The target was a PilZ domain-containing protein from Gammaproteobacteria.

Target sequence: MLGYDDKRNFFRMMLNSPCELTVHDDESTRSIPAVCKDISATGMSFEVEEESVEIGTRVDVAIESTSSQIPSLNAKAKVVRCDSSTDSSCIIGVEISEMN

Starting nanobody sequence: QVQLVESGGGLVQAGGSLRLSCAASGRTSSIKLIGWYRQAPGKQRELVAAITSDGILLYGDFVKGRFTISRGNAKNTVYLQMNSLSVEDTAVYYCAALLRVKYLRLYLDLDEIDYWGQGTQVTVSS

Computed backbone of the complex, before any changes:
Amino acid sequence: MLGYDDKRNFFRMMLNSPCELTVHDDESTRSIPAVCKDISATGMSFEVEEESVEIGTRVDVAIESTSSQIPSLNAKAKVVRCDSSTDSSCIIGVEISEMN
Amino acid sequence: QVQLVESGGGLVQAGGSLRLSCAASGRTSSIKLIGWYRQAPGKQRELVAAITSDGILLYGDFVKGRFTISRGNAKNTVYLQMNSLSVEDTAVYYCAALLRVKYLRLYLDLDEIDYWGQGTQVTVSS
Repeated sequence: MLGYDDKRNFFRMMLNSPCELTVHDDESTRSIPAVCKDISATGMSFEVEEESVEIGTRVDVAIESTSSQIPSLNAKAKVVRCDSSTDSSCIIGVEISEMN
Repeated sequence: QVQLVESGGGLVQAGGSLRLSCAASGRTSSIKLIGWYRQAPGKQRELVAAITSDGILLYGDFVKGRFTISRGNAKNTVYLQMNSLSVEDTAVYYCAALLRVKYLRLYLDLDEIDYWGQGTQVTVSS
């Protein structure tokens, strides 16, 4: 019943696009370069040039689209996963709280 | 008008691989998104993978890196490489094309698809 009424097919979009994250620490904010690896309705992943980012950290995401088929994206999110990539970088997963 | 013809379906054992092809013909320059849906018995069609005219790749969440969509630029052909297949992947796989993508809402409605192929059966045995 429920699946029959819902014709939406959610997807994960593979971007691998440069972007900027605004990271909110307890007392400060900083803007860091990142690569947005993918986006879905509930989450995103990024490669960042930091050894790690604390789980629970709030981030603001701004991705300017270079595609005529995809609008620029702004989102507010929270880090829920951080996996080491190199000694000076990690891949973070974030859970989206707002997107427009 | 666009015609879509799938090929490459068949029977494969679990853990195996299969490559599907979709050949598009007709007024293909108008296509903004082309890709694959699947329909298992008793279920609605669901998005497997798609590629936009700008080269952006979309995947259904259930794919989890097992499938890869790609495009043969010179031939208006789209491929779906399917690896690590399981019984749950048994379905009819349809090529689908969309002439307009206005807003990215991170989902597509089935009613928005402009053209469908006839489908190719994929059966995964244990």

All structures and binding effects here are model predictions, and experiments might show something different.

The first step made the replacements Lys32Glu in the binder's CDR1 and Leu106Gly in its CDR3. Lys32 had a backbone hydrogen bond to target Gln69, while Leu106 paired its backbone with target Phe11 and rested against Phe11, Ile39, Ser40 and Ala41. Predicted binding was greatly reduced, and no reliable complex emerged. Stripping away a hydrophobic side chain was a plausible cause, though the charge reversal could also have contributed.

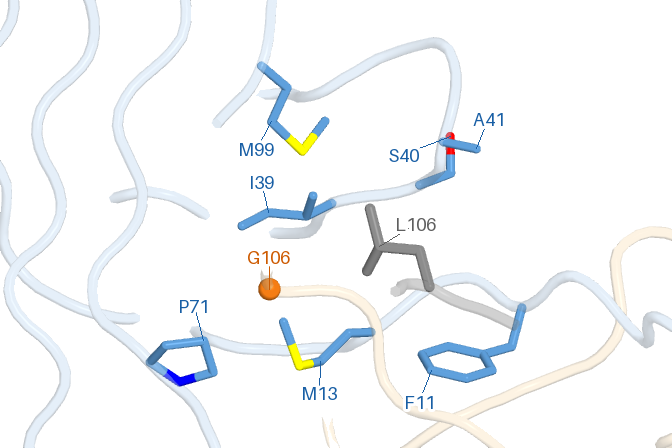
Leu106Gly is overlaid on the starting pose, with the old side chain gray, the replacement orange, and target residues including Phe11 and Ile39 blue. The close-ups each come from a single predicted structure, whose polar contacts are dashed; some don't hold up in repeat predictions, and the text doesn't count them.

The second step changed CDR2 with Ser53His, Asp54Leu and Ile56Glu. Ser53 had grazed target Gln69, Asp54 had hydrogen-bonded to target Ser67 and Gln69, and Ile56 had lain against target Met13 and Ile70. The predicted effect was strongly negative. The binder could not be placed with confidence, perhaps because a polar contact had become greasy and a greasy one charged.

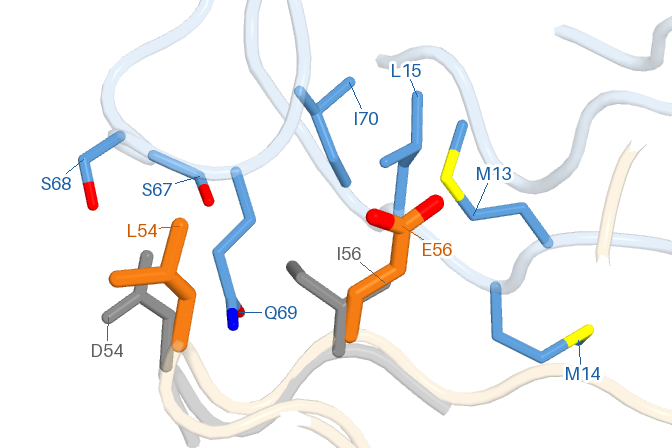
Asp54Leu and Ile56Glu are overlaid on the starting pose near target Met13, Ser67, Gln69 and Ile70.

Next came Leu106Ile, Leu110Ala and Asp111Thr. Leu106 had occupied the patch around target Phe11, while Leu110 and Asp111 had held target Lys7 through a backbone hydrogen bond and a salt bridge, respectively. This variant was far inferior by the score and had no dependable pose. Losing the charge pair and moving the branch point at 106 may both have hurt.

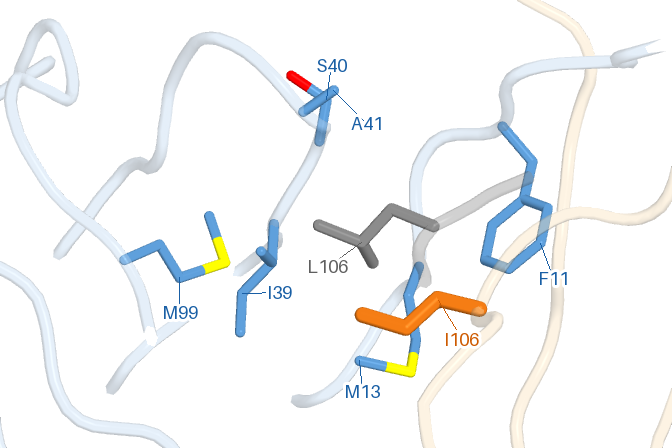
Leu106Ile is overlaid on the starting pose beside target Phe11, Ile39 and Ser40.

The fourth step combined Asp54Glu, Lys102Asp and Leu108Ile. Asp54 had bonded to target Ser67 and Gln69, Lys102 in CDR3 had no lasting contact, and Leu108 had paired with the backbone of target Asn9 while leaning on Phe11. Predicted binding was improved, and the variant became the current lead. Ile108 kept the same contacts, Glu54 lay against Gln69 without the hydrogen bonds, and Asp102 remained unengaged. Binder Asp109 and Leu110 gained packing against target Lys7, while Leu106 lost target Ala41. A more negative CDR3 may have suited the target's basic Lys7 and Arg8, but no single replacement could be credited.

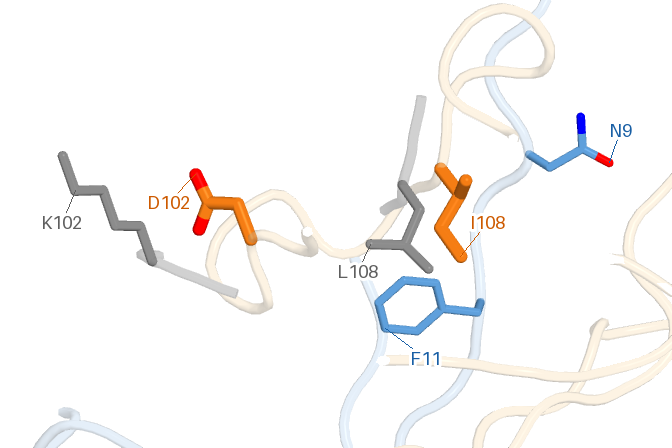
Leu108Ile and Lys102Asp are shown with target Asn9 and Phe11.

That lead then received Tyr59Val, Leu110Phe and Asp111Asn. Tyr59 in CDR2 had paired with the backbone of target Arg12 and touched Met14, and the other two had gripped target Lys7. The combination was predicted to impair binding. Val59 preserved its contacts, but Phe110 only brushed target Asn9, Asn111 had no steady partner, and binder Leu47 lost its bond to Asn9. Releasing Lys7 probably outweighed new CDR2 hydrogen bonds to target Ser68 and Gln69.

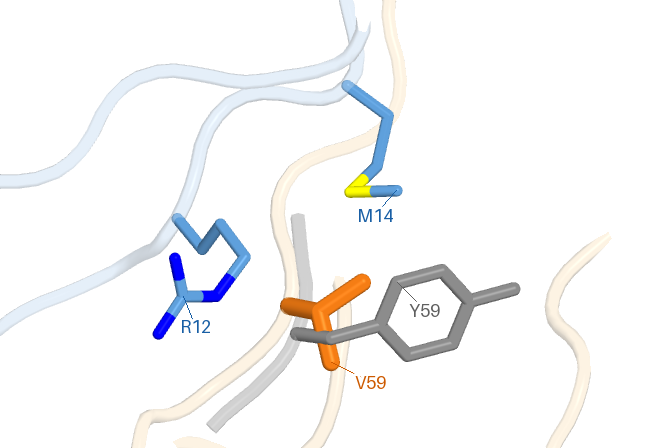
Tyr59Val is shown beside target Arg12 and Met14.

The sixth step introduced Glu54Ala, Leu57Tyr and Leu106Ile. Glu54 had touched target Gln69, Leu57 in CDR2 had met target Met14 with both backbone and side chain, and Leu106 had contacted target Phe11, Ile39 and Ser40. The variant underperformed badly in silico. Ala54 touched target Gln69 and Ile70, Tyr57 kept only its backbone bond, and Ile106 traded target Ile39 for Ala41. Packing on target Lys7 also thinned. Since the backbone pairing survived, poorer side-chain fit was the likelier explanation.

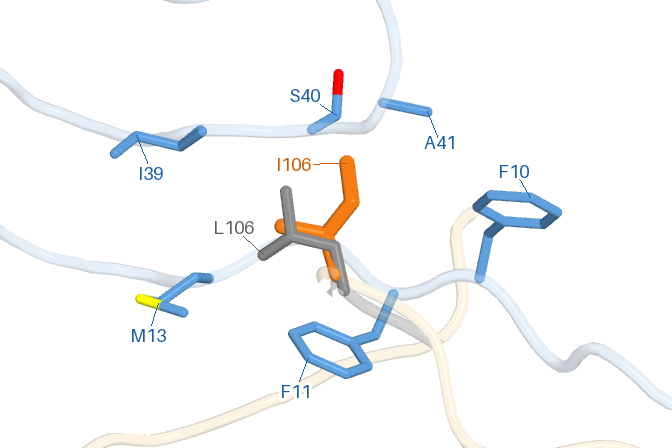
Leu106Ile is shown among target Phe11, Ile39, Ser40 and Ala41.

Leu106Phe and Ile108Leu followed. Leu106 had sat against target Phe11, Ile39 and Ser40, and Ile108 against target Asn9 and Phe11. The predicted effect was positive, making this the current lead. Phe106 retained those contacts and also reached target Met13, Ala41 and Met99, while the restored Leu108 behaved as isoleucine had. Some packing on target Lys7, Gln69 and Ile70 was lost elsewhere. The larger ring seemed to fill a mostly hydrophobic patch more completely, although its effect was not isolated.

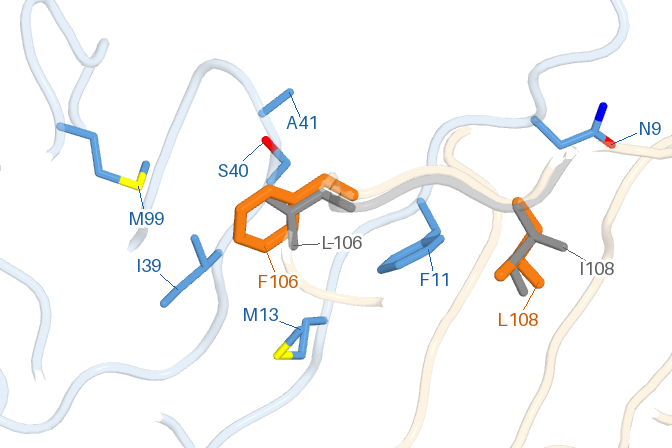
Leu106Phe and Ile108Leu are shown with target Asn9, Phe11, Met13, Ile39 and Met99.

The eighth step paired Phe106Tyr with Asp111Asn. Phe106 had filled that patch, and Asp111 had formed the salt bridge to target Lys7. Predicted binding was sharply reduced. Neither new residue kept a steady contact with the target. The added hydroxyl may have been costly to bury among nonpolar groups, and the neutral amide could not replace a charge pair.

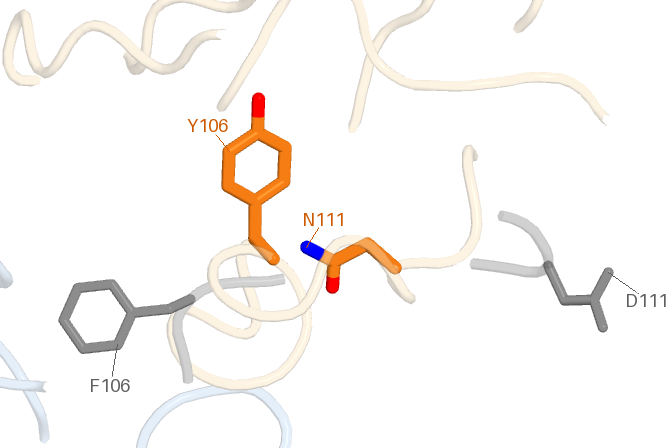
Phe106Tyr and Asp111Asn are shown with the earlier binder laid onto the new pose and no target residue near enough to draw.

Glu54Tyr, Leu57Tyr and Tyr107Asn were tried together. Glu54 had only skimmed target Gln69, Leu57 had held target Met14, and Tyr107 in CDR3 had lain against target Arg8 and Phe10. By the score, the result was far inferior. No trustworthy pose remained. An aromatic ring can stack with both arginine and phenylalanine, so its removal was one suspect, alongside the extra bulk in CDR2.

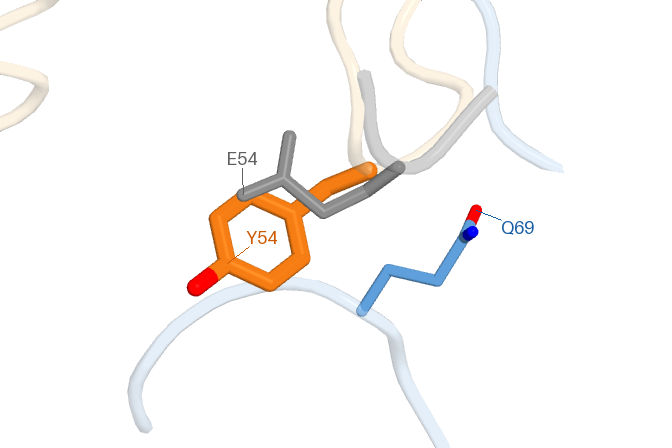
Glu54Tyr is overlaid on the lead's pose beside target Gln69.

The tenth step made Phe106Gly and Leu108Ile. Phe106 had covered the patch including target Phe11, Ile39 and Met99, and Leu108 had contacted target Asn9 and Phe11. The pair underperformed in silico. Gly106 kept only the backbone bond to Phe11, whereas Ile108 retained its predecessor's contacts. This suggested that side-chain packing at 106 added something beyond backbone pairing.

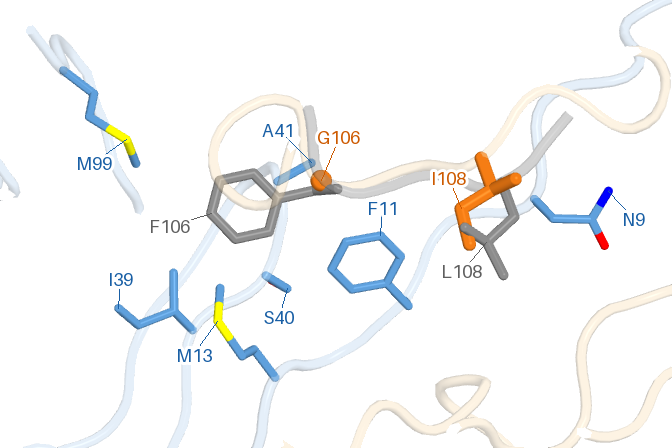
Phe106Gly and Leu108Ile are shown with target Asn9, Phe11, Ile39 and Met99.

Then came Leu57Met, Phe106Leu and Tyr107Asp. The old residues had contacted, in order, the target's Met14, its Phe11 patch, and its Arg8 and Phe10. These changes were predicted to impair binding severely, and the model settled on no clear complex. Leucine at 106 had been compatible with earlier leads, so suspicion fell more on the others, especially an aspartate that offered Arg8 a charge but Phe10 little surface.

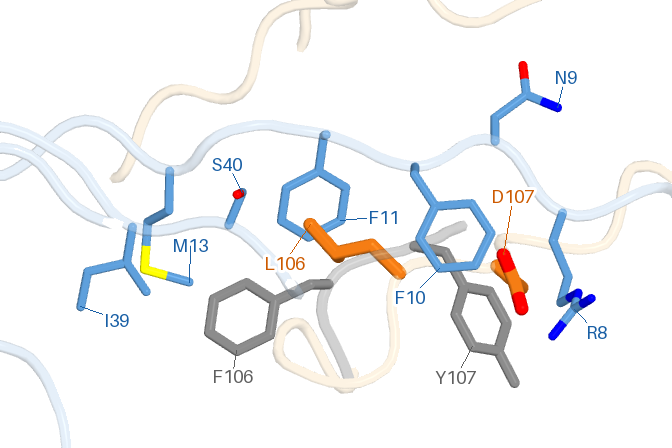
Phe106Leu and Tyr107Asp are overlaid on the lead's pose near target Arg8, Phe10, Phe11 and Ile39.

The twelfth step replaced three neighbours through Phe106Arg, Tyr107Asp and Leu108Tyr. Together they had run along the target strand from Arg8 to Phe11, supplying backbone bonds and packing. The predicted effect was heavily negative. With no credible pose to inspect, one likely reason was that charged groups had taken the place of rings suited to nonpolar surfaces.

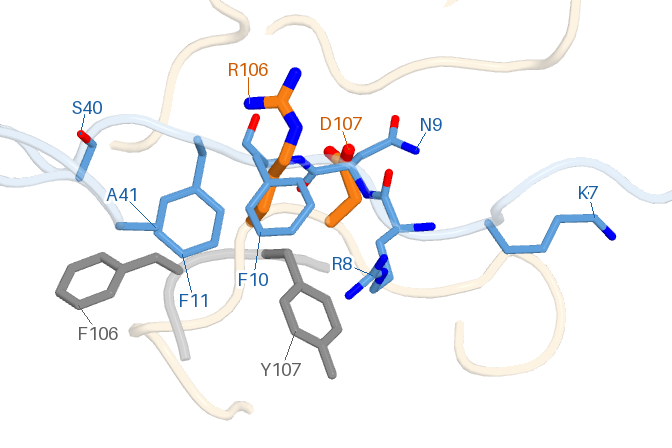
Phe106Arg and Tyr107Asp are overlaid on the lead's pose near target Arg8, Phe10, Phe11 and Ser40.

Leu58Tyr, Tyr107Leu and Leu108Trp made up the next step. Leu58 in CDR2 had touched target Phe11 and Met13, Tyr107 target Arg8 and Phe10, and Leu108 target Asn9 and Phe11. Predicted binding was much reduced, and the binder's placement became uncertain. Two larger rings may have crowded Phe11, while leucine lacked the flat face that tyrosine had offered at 107.

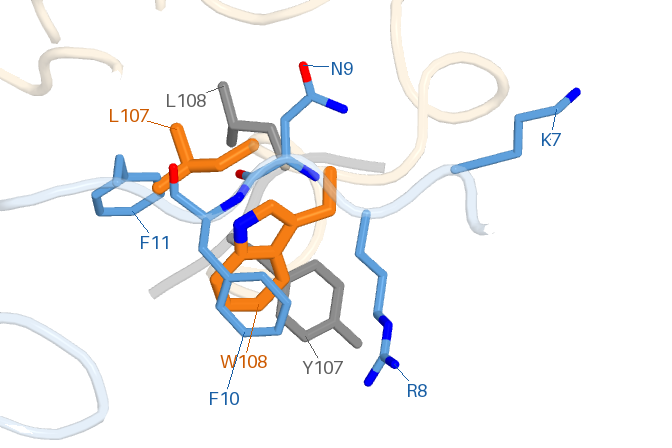
Leu108Trp and Tyr107Leu are overlaid on the lead's pose along target Lys7 to Phe11.

The fourteenth step brought Leu57Met, Phe106Leu and Leu110Ile, at positions that had engaged the target's Met14, Phe11 patch and Lys7, respectively. The variant was inferior by the score. All three kept their backbone bonds, and Ile110 still lay against Lys7. However, Met57 stopped packing against Met14, Leu106 covered only target Met13, Ile39 and Ser40, and binder framework Gln44 lost target Asp6 and Lys7. Several small losses probably added up.

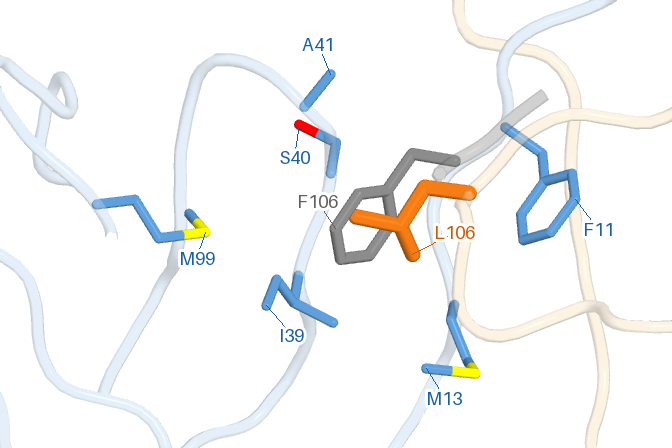
Phe106Leu is shown among target Phe11, Met13, Ile39 and Met99.

Leu108Arg was tested alone. The leucine had paired with the backbone of target Asn9 and rested on Phe11. This replacement was predicted to impair binding greatly, leaving no convincing pose. Since isoleucine had been accommodated here, the site appeared to prefer a compact hydrophobic side chain to a long, charged one, particularly near the target's positive Lys7 and Arg8.

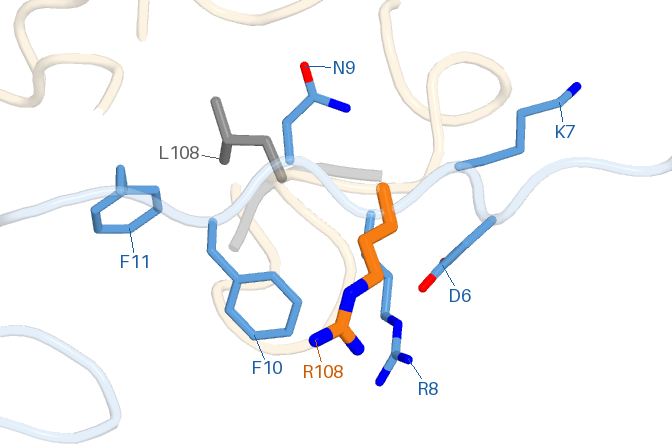
Leu108Arg is overlaid on the lead's pose along target Asp6 to Phe11.

The sixteenth step combined Leu57Val, Leu104Phe and Leu108His. Leu57 had contacted target Met14, Leu104 in CDR3 target Pro71, and Leu108 target Asn9 and Phe11. In silico, the variant underperformed by a wide margin, and no well-defined complex was found. A poor fit for polar histidine would have agreed with the arginine result, but the other two changes in shape could not be excluded.

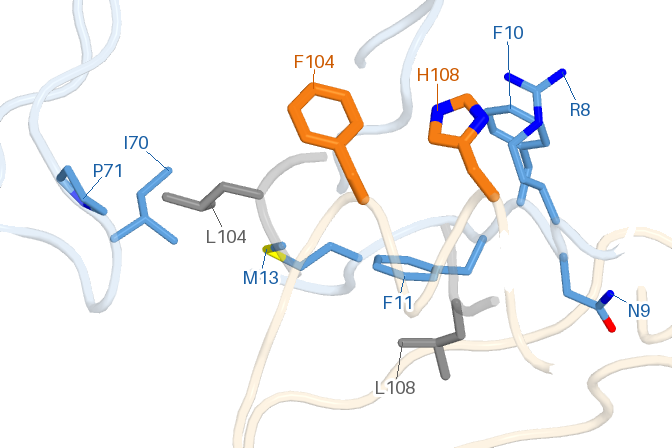
Leu104Phe and Leu108His are overlaid on the lead's pose near target Asn9, Phe11 and Pro71.

Leu98Ala, Phe106Leu and Leu108Ile came next. Leu98 in CDR3 had no persistent target contact, while the other two had both lain against target Phe11. Predicted binding was essentially unchanged, and the current lead stayed. Ala98 remained unengaged, Ile108 kept its contacts, and Leu106 held its backbone bond and reached target Met13, Ile39, Ser40 and Met99. The contacts did not explain why undoing the seventh step cost so little. Phenylalanine's advantage may have been modest, or Ala98 may have compensated indirectly.

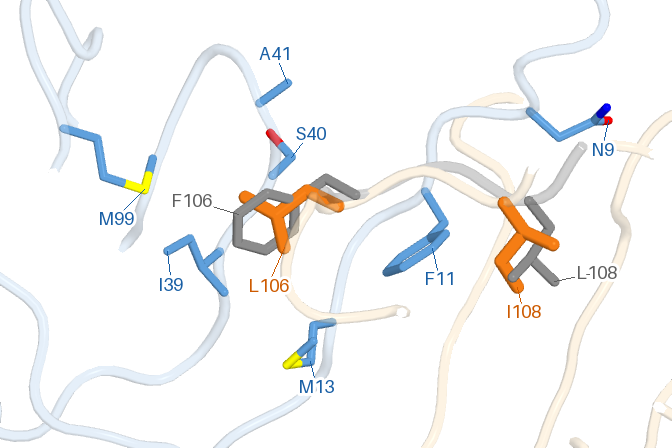
Phe106Leu and Leu108Ile are shown with target Asn9, Phe11, Met13 and Met99.

The eighteenth step made Tyr103Gly and Tyr107Asp in CDR3. Tyr103 had touched target Met13, and Tyr107 target Arg8 and Phe10. The predicted effect was strongly negative, with no secure placement of the binder. Every variant lacking Tyr107 had fared this way, which suggested that its ring mattered, although it was never replaced alone and glycine could also have loosened the loop.

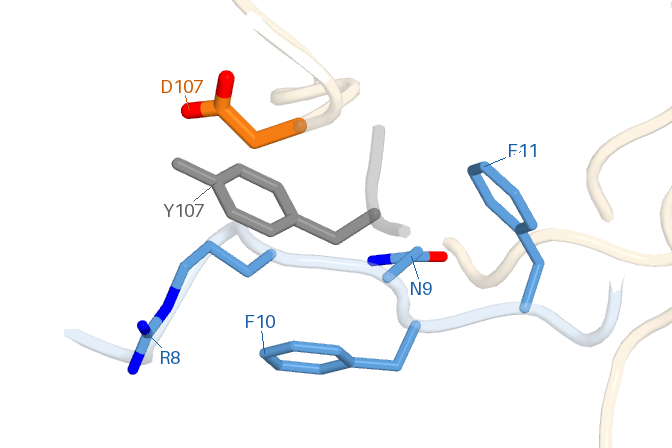
Tyr107Asp is overlaid on the lead's pose beside target Arg8 and Phe10.

Tyr103Leu was then made by itself, at the position that had leaned on target Met13. It outperformed the current lead in silico and was kept. Leu103 contacted both Met13 and Phe11 of the target. In CDR2, binder Thr52 and Ser53 gained hydrogen bonds to target Gln69, and Glu54 gained one to target Ser67. A smaller but still hydrophobic side chain probably fitted this surface better, perhaps letting CDR2 settle against the neighbouring target loop.

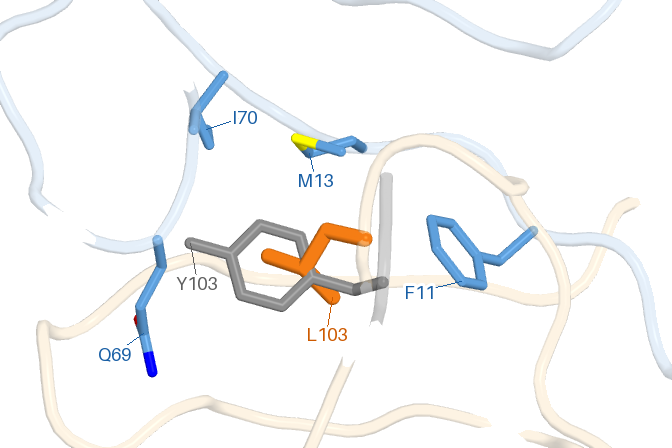
Tyr103Leu is shown with target Phe11, Met13, Gln69 and Ile70.

This variant was the best overall and far superior to the start by the score. It carried Asp54Glu, Lys102Asp, Tyr103Leu and Leu106Phe, and its interface was modelled with confidence.

Final nanobody sequence: QVQLVESGGGLVQAGGSLRLSCAASGRTSSIKLIGWYRQAPGKQRELVAAITSEGILLYGDFVKGRFTISRGNAKNTVYLQMNSLSVEDTAVYYCAALLRVDLLRFYLDLDEIDYWGQGTQVTVSS

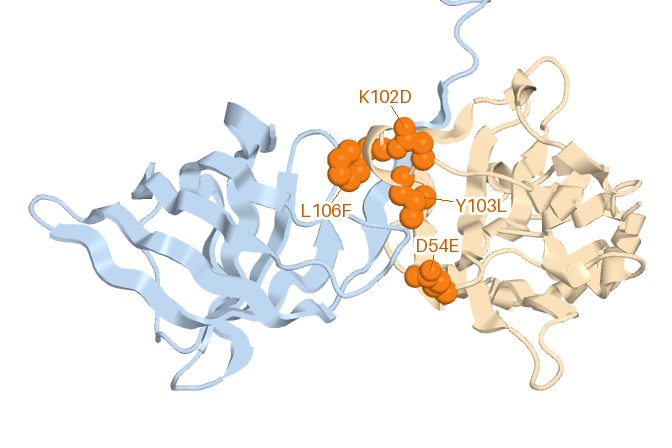
The whole final complex is shown with the target pale blue, the binder pale orange, and side chains that differ from the start as orange spheres.

Taken together, the predictions favored a binder that paired its backbone with the target's Lys7 to Met14 stretch, using positions 106, 108 and 110 in CDR3 and 57 and 59 in CDR2. Around target Phe11 and Met13 they favored closely fitted hydrophobic side chains: leucine at 58 and 103, leucine or isoleucine at 108, and phenylalanine at 106, where leucine was a workable alternative. The best designs also kept Leu57 against target Met14, Tyr107 against target Arg8 and Phe10, an acidic Asp111 for target Lys7, and polar residues at 52 to 54 for the target's Ser67 to Gln69 loop.

The predictions disfavored variants with arginine or rings at binder position 108, with glycine, isoleucine, tyrosine or arginine at 106, or without the ring at 107 or the charge at 111. Only the preferences for leucine over tyrosine at 103 and over arginine at 108 rested on single replacements, and the rest were inferred from combinations.